# Substitutions in a minibinder against a Sphingomonas L,D-transpeptidase family protein

The starting design was a 63-residue minibinder that laid its second and third helices against a loop-rich surface of the target, an L,D-transpeptidase family protein from Sphingomonas. All structures and effects described here were computed, not measured in experiments.

Target sequence: MRLKVALALLCSAALASCSTTEVPRVQQVAVAPTKKADLGYRWTNGFAEKAREGATSSFGLTHLKPGDFLWTPHIPAEGDTQVVVDLLTQTAFVYRGEQVVGMTTISSGKKGKETPLGFWKVERKQRTYRSRKYQNAPMPFAQIIDDHGIALHGGALPGYPASHGCVRLPIKFAEKLFSLTEVGTKVIVEG

Starting design: MYEKLSDEEILDLMKKGEIKYDDDDEIPEFYMHLKYFKENGLEKYAAEYGKILRELLEKRDKQ

Co-folded model of the target and the binder:
Amino acid sequence: MRLKVALALLCSAALASCSTTEVPRVQQVAVAPTKKADLGYRWTNGFAEKAREGATSSFGLTHLKPGDFLWTPHIPAEGDTQVVVDLLTQTAFVYRGEQVVGMTTISSGKKGKETPLGFWKVERKQRTYRSRKYQNAPMPFAQIIDDHGIALHGGALPGYPASHGCVRLPIKFAEKLFSLTEVGTKVIVEG
Amino acid sequence: MYEKLSDEEILDLMKKGEIKYDDDDEIPEFYMHLKYFKENGLEKYAAEYGKILRELLEKRDKQ
Repeated sequence: MRLKVALALLCSAALASCSTTEVPRVQQVAVAPTKKADLGYRWTNGFAEKAREGATSSFGLTHLKPGDFLWTPHIPAEGDTQVVVDLLTQTAFVYRGEQVVGMTTISSGKKGKETPLGFWKVERKQRTYRSRKYQNAPMPFAQIIDDHGIALHGGALPGYPASHGCVRLPIKFAEKLFSLTEVGTKVIVEG
Repeated sequence: MYEKLSDEEILDLMKKGEIKYDDDDEIPEFYMHLKYFKENGLEKYAAEYGKILRELLEKRDKQ
């Protein structure tokens, strides 16, 4: 039983507890990238999937509750800022150069008021934006991306698409993103 | 009638379901944001959303 073979099996059990090699590999591969496959995108060029892979590289495997967000501890001074919005998973990602440096939950346009898909860019930036469509209510840290006043801005995140088309961000995320973007910053909306 | 209530009173009445609203009405939006801005200490935003919420409620009640 525990002669030479049992010692080898016990060392294999210690090496099986070194199944740390399997645990990191299997858990990381199996958990993060498969969510979007269940529902399918109405429109995607793969930018949201790639951004989520980059977020896994920057933050590890994460589970964000509505209102949660992450920034890397250091954001490179060089490189363009780009935003990728994933309507399917209600998340957004921020690039600096090729690195994902930010990840957040969002609340986008509700059914019948969907946030427009496609390739956009920041057209205007206003620390407080007001729209006649919204009773002139102030929207903090707004970044308008189209001709109709659809914006990224700070607002309430109830855990589902609830807006009239804008992408709501947690207020502290919106503020920091506002400091990183400029007019012309690319915004890709997939969903 | 709503102008006599504090933000906290309006939020409490809406939480309890004592102030009614439609699903398509802007009222749920302004209620949610008033609550959000107060919870996050954004009093200037809360004040503006509270004013608009009261105006929407009064307009609805007079229809």

Residues cited with numbers above 100 belong to the target, and the rest to the binder. On helix 2, His33 and Tyr36 lay against Gly155 and Ala156 and hydrogen-bonded to the target backbone, while Phe30, Met32 and Phe37 added nonpolar contacts. On helix 3, Tyr45, Tyr49 and Ile52 covered the loop from Gln135 to Pro140. Salt bridges joined Glu29 to Arg168 and Glu48 to Arg130. Each mutant was compared with its parent, the best design up to that point.

## Isoleucine in place of Glu29, valine in place of Met32

Much weaker binding was computed for isoleucine at 29 with valine at 32. Glu29 had paired with Arg168, and Met32 had rested on Ala156 and Pro158. The mutant could not be placed reliably, so the lost charge and valine's shorter reach were only plausible causes.

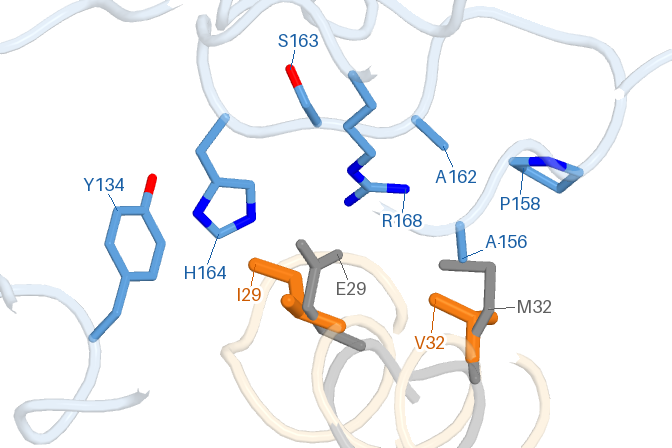
Isoleucine in place of Glu29 and valine in place of Met32, with old side chains gray, new ones orange, and target residues including Pro158 and Arg168 blue. Each close-up shows one of several predicted models, with close polar atoms joined by dashes; a bond that most other predictions lack is treated as absent in the text.

## Methionine in place of Leu42, arginine in place of Tyr45

Methionine at 42 with arginine at 45 seemed to diminish predicted affinity sharply. Leu42, in a binder loop, had touched Ile171, while Tyr45 had covered Pro138 and Pro140 and hydrogen-bonded to Thr128. No dependable pose emerged, but a flexible, charged arginine may have suited those prolines less than a ring.

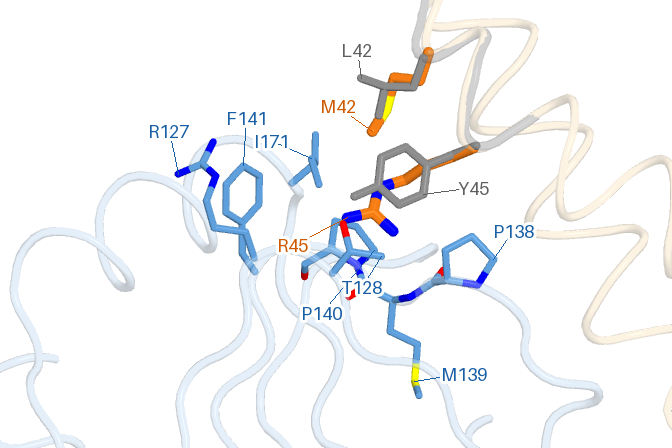
Methionine in place of Leu42 and arginine in place of Tyr45, overlaid on the parent's pose near Pro138, Pro140 and Ile171.

## Isoleucine in place of Glu29, histidine in place of Met32

Isoleucine at 29 with histidine at 32 made a worse predicted binder. Ile29 leaned on His164 instead of pairing with Arg168, and His32 kept Pro158 but lost Ala156. Either loss could have been responsible.

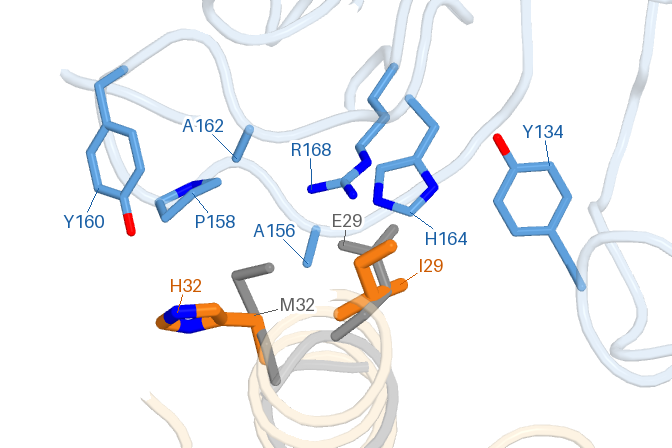
Isoleucine in place of Glu29 and histidine in place of Met32, near Pro158, His164 and Arg168.

## Glutamine in place of Glu26, arginine in place of Glu48

With glutamine at 26 and arginine at 48, the design was expected to bind worse. Gln26 kept the hydrogen bond to Gln135 and added one to the Lys133 backbone, and Glu29 gained one to His164. Arg48 still touched Pro138 but put a positive charge beside Arg130. Trading a salt bridge for repulsion probably outweighed the gains.

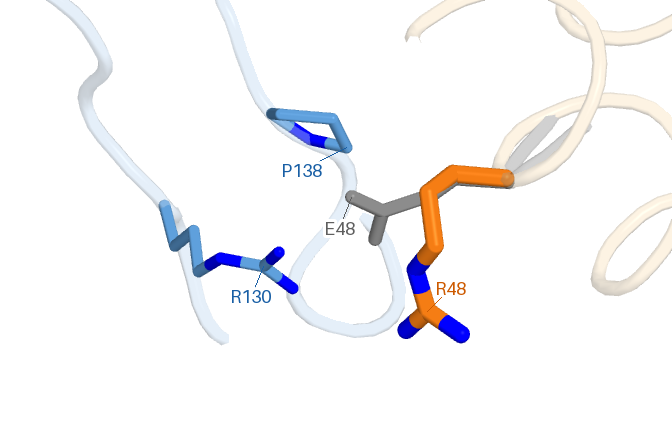
Arginine in place of Glu48, beside Arg130 and Pro138.

## Histidine in place of Phe37, tryptophan in place of Leu42

Weaker binding was computed for histidine at 37 with tryptophan at 42. His37 met Gly155 instead of Pro140, while Trp42 kept Ile171 and reached Phe141. Tyr45 gained packing against Thr128 and Ile171, but Tyr49 lost Ala137. Taking a nonpolar ring off Pro140 may have hurt, as may the added bulk in the loop.

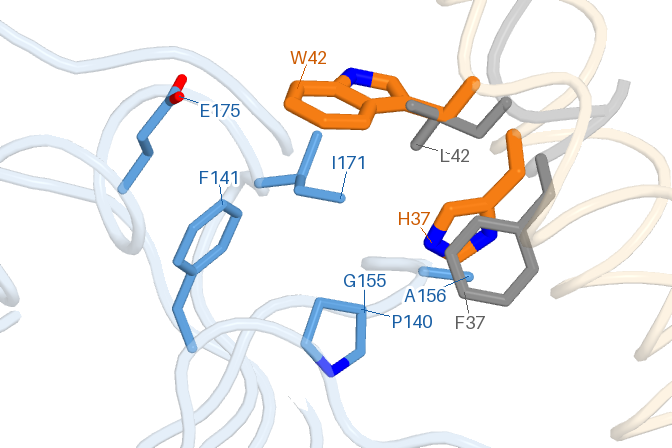
Histidine in place of Phe37 and tryptophan in place of Leu42, near Pro140, Phe141, Gly155 and Ile171.

## Tryptophan in place of Tyr45, asparagine in place of Glu48

Tryptophan at 45 with asparagine at 48 appeared to lower modelled affinity. The pair removed the hydroxyl available to Thr128 and the charge that had paired with Arg130. The mutant's placement was uncertain, and the two effects could not be separated.

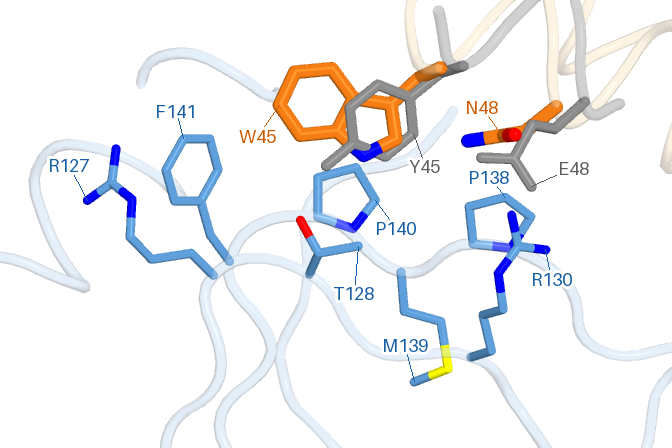
Tryptophan in place of Tyr45 and asparagine in place of Glu48, near Thr128, Arg130 and Pro138.

## Aspartate in place of Glu26, lysine in place of Glu29

Aspartate at 26 with lysine at 29 gave a poorer binder in the prediction. Asp26 still hydrogen-bonded to Gln135 and also bonded to His164. Lys29 lay against His164, with the Arg168 salt bridge gone. The charge reversal seemed the likelier cause, in keeping with both Ile29 mutants.

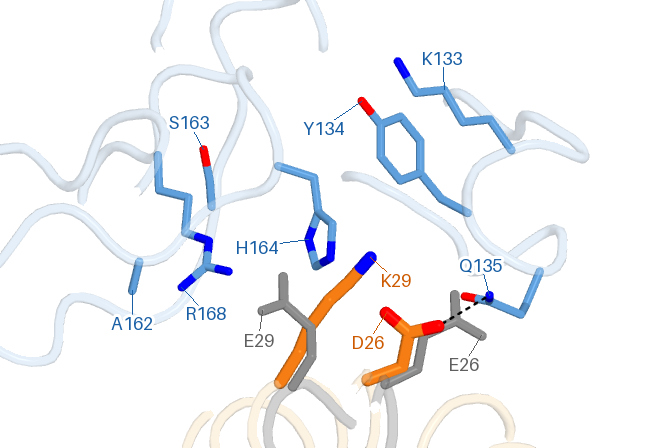
Aspartate in place of Glu26 and lysine in place of Glu29, near Gln135, His164 and Arg168.

## Threonine in place of Tyr45, serine in place of Ile52

Given threonine at 45 and serine at 52, the design was predicted to bind about equally well, and the parent was retained. Thr45 kept only Pro138, and Ser52 lost Ala137 and merely grazed Gln135. New contacts of Asn40 with Ile171 and Leu42 with Pro140 may have compensated. A ring at 45 was evidently dispensable in this setting.

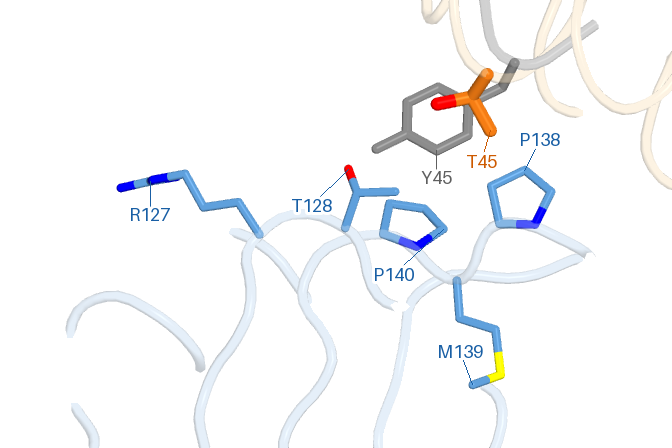
Threonine in place of Tyr45, near Thr128, Pro138 and Pro140.

## Glutamate in place of Tyr45

Far weaker binding was computed for glutamate alone at 45, and the model found no convincing pose. Since threonine had been tolerated alongside Ser52, the penalty may have come less from losing the ring than from bringing a charge toward Pro138 and Pro140 in this parent's arrangement.

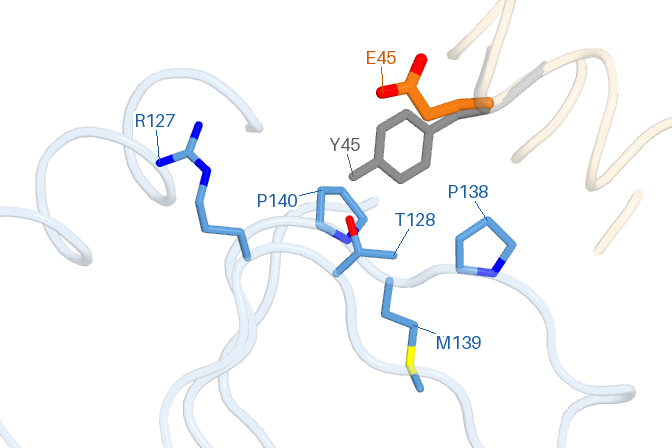
Glutamate in place of Tyr45, overlaid on the parent's pose near Thr128, Pro138 and Pro140.

## Asparagine in place of Phe30, arginine in place of Tyr45, glutamine in place of Leu56

Asparagine at 30, arginine at 45 and glutamine at 56 seemed to cut predicted affinity severely. Phe30 had covered Gln135 and Ala137, Tyr45 had covered the prolines, and Leu56 had only brushed Gln135. Making all three more polar probably weakened the face turned toward that loop, though no reliable structure showed how.

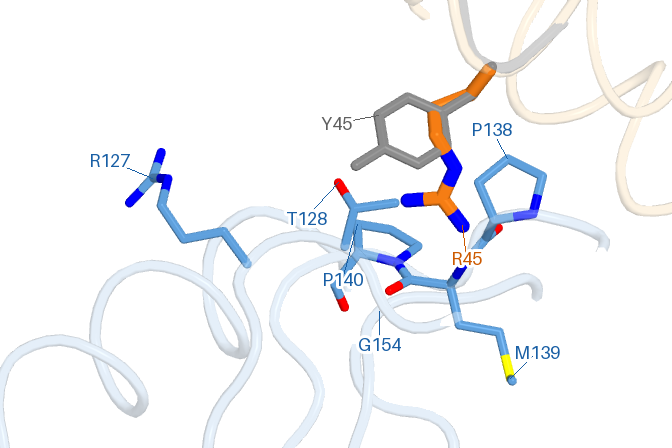
Arginine in place of Tyr45, superimposed on the parent's pose near Thr128, Pro138 and Pro140.

## Methionine in place of Tyr49

Methionine at 49 brought essentially no change in predicted binding and was not carried forward. It preserved the packing against Ala137 and Pro138 without tyrosine's hydrogen bond to the Pro138 backbone. Glu26 also lost its bond to Gln135. Nonpolar coverage apparently mattered more here than either bond.

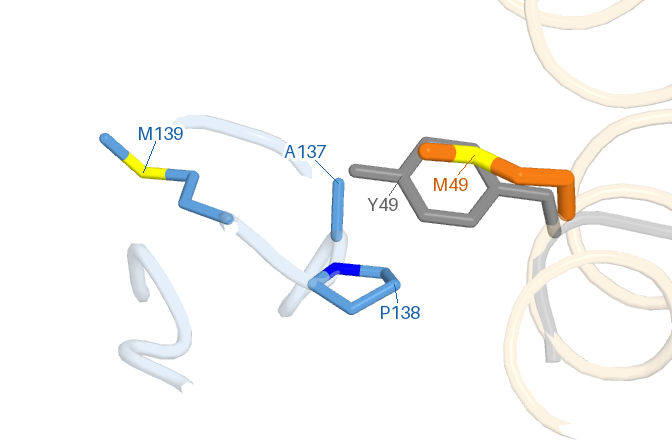
Methionine in place of Tyr49, beside Ala137, Pro138 and Met139.

## Tyrosine in place of His33, glutamate in place of Tyr36, serine in place of Leu56

With tyrosine at 33, glutamate at 36 and serine at 56, the design was expected to bind far worse. His33 and Tyr36 had bonded to the backbones of Ala156 and Ile171, respectively, whereas Leu56 was peripheral. Crowding at 33 or a charge beside nonpolar Ile171 could explain the result, but the pose was too uncertain to tell.

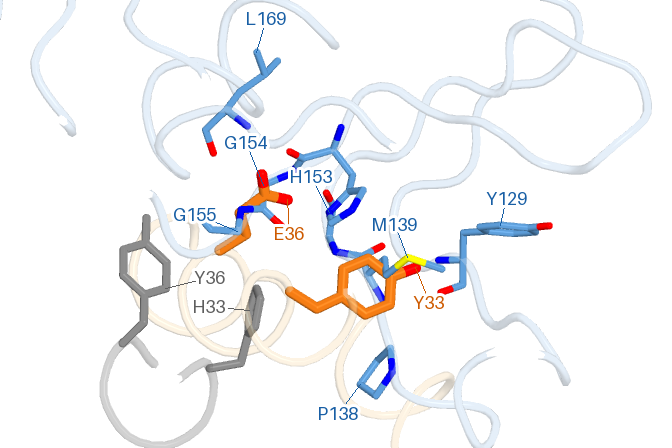
Tyrosine in place of His33 and glutamate in place of Tyr36, overlaid on the parent's pose near Pro140, Gly154 and Gly155.

## Tryptophan in place of Phe37

Tighter binding was computed for tryptophan at 37, and this mutant became the parent. Both rings rested on Pro140, so no new partner explained the gain. The broader indole may have covered the proline more fully.

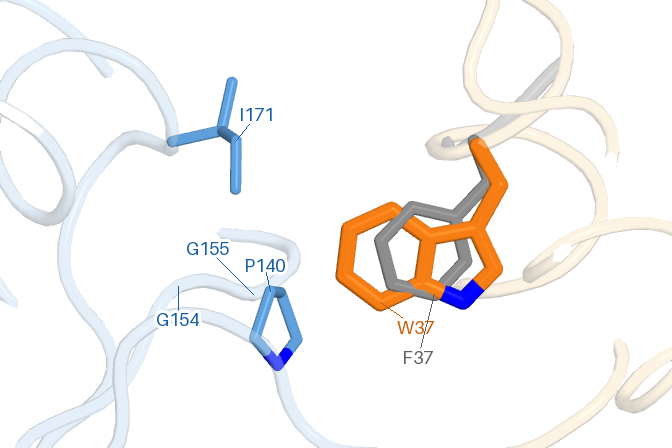
Tryptophan in place of Phe37, near Pro140, Gly155 and Ile171.

## Aspartate in place of Glu29, phenylalanine in place of Trp37

Aspartate at 29 with phenylalanine restored at 37 seemed to enhance predicted affinity, making this the new parent. It differed from the starting design only by Asp29, which therefore accounted for the gain over that design. Like Glu29 in the Trp37 parent, Asp29 hydrogen-bonded to Tyr134 and paired with Arg168. The shorter acid perhaps held those partners at a smaller cost in flexibility.

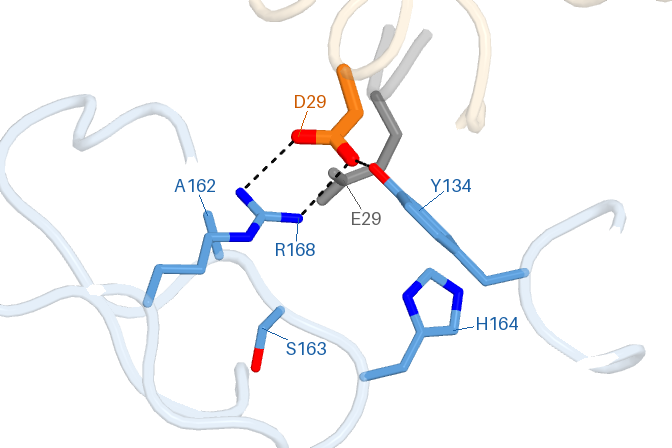
Aspartate in place of Glu29, near Tyr134, His164 and Arg168.

## Lysine in place of Tyr21

Lysine at 21 made a much worse predicted binder. Neither side chain at this loop position touched the target consistently, and the mutant even gained an Asp25 salt bridge to Lys110 and a Tyr45 contact with Met139. The contacts did not explain the result, though Tyr21 may have supported the binder's own fold.

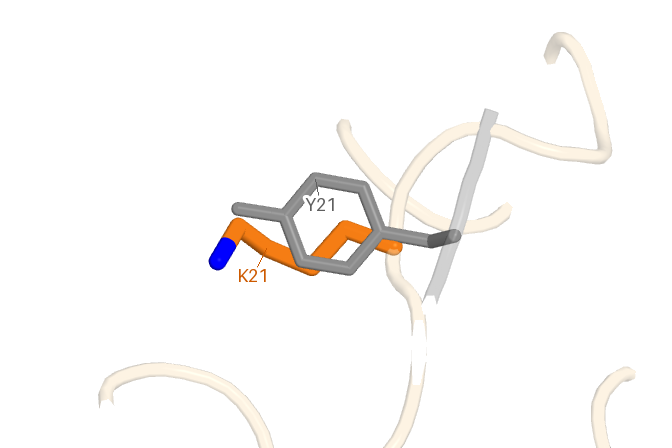
Lysine in place of Tyr21, with no target residue near enough to show.

## Leucine in place of Pro28, threonine in place of Tyr36, glutamate in place of Tyr45

With leucine at 28, threonine at 36 and glutamate at 45, the design was predicted to bind better, and all three were kept. Leu28 just reached Tyr160, where proline had made no lasting contact. Thr36 retained Ala156 and Ile171 but gave up Gly155 and the backbone hydrogen bond, and Glu45 touched only Pro138.

The binder also shifted: Phe37 and Asn40 met Ile171, while Phe30 left Gln135 and Met32 left Ala156. A smaller residue at 36 or the removal of a helical proline may have allowed a fit that accommodated Glu45, which had been so damaging alone. No single substitution could be credited.

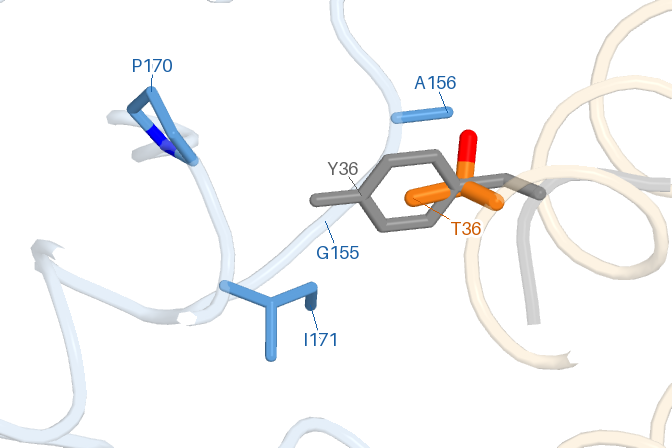
Threonine in place of Tyr36, near Gly155, Ala156 and Ile171.

## The final design and what the target wanted

This last mutant was the best overall, with a confidently modelled interface and far better predicted binding than the start. It carried Leu28, Asp29, Thr36 and Glu45.

Final design: MYEKLSDEEILDLMKKGEIKYDDDDEILDFYMHLKTFKENGLEKEAAEYGKILRELLEKRDKQ

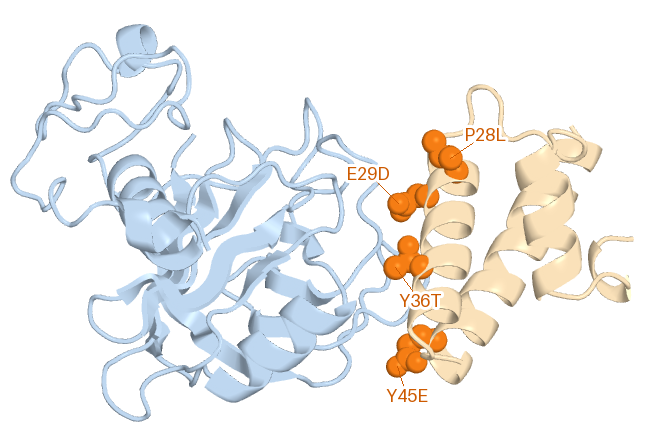
The whole final complex, with the target pale blue, the binder pale orange and side chains that differ from the start as orange spheres.

The predictions favored acids at binder positions 29 and 48, facing Arg168 and Arg130, with aspartate preferred at 29. They also favored nonpolar cover for the target's loops and Ile171: Phe30 on Tyr134 and Ala137, Met32 on Pro158, phenylalanine or tryptophan at 37 on Pro140, Leu42 on Pro140 and Ile171, and tyrosine or methionine at 49 on Ala137 and Pro138. His33 kept its bond to the Ala156 backbone in the final design, although it was never varied alone.

Positions 36 and 45 depended on context, with threonine and glutamate favored only as a set with Leu28. The predictions argued against neutralizing or reversing either acid, charging position 45 in isolation, making several nonpolar contact residues polar at once, and putting lysine in place of Tyr21, even though that residue lay outside the interface.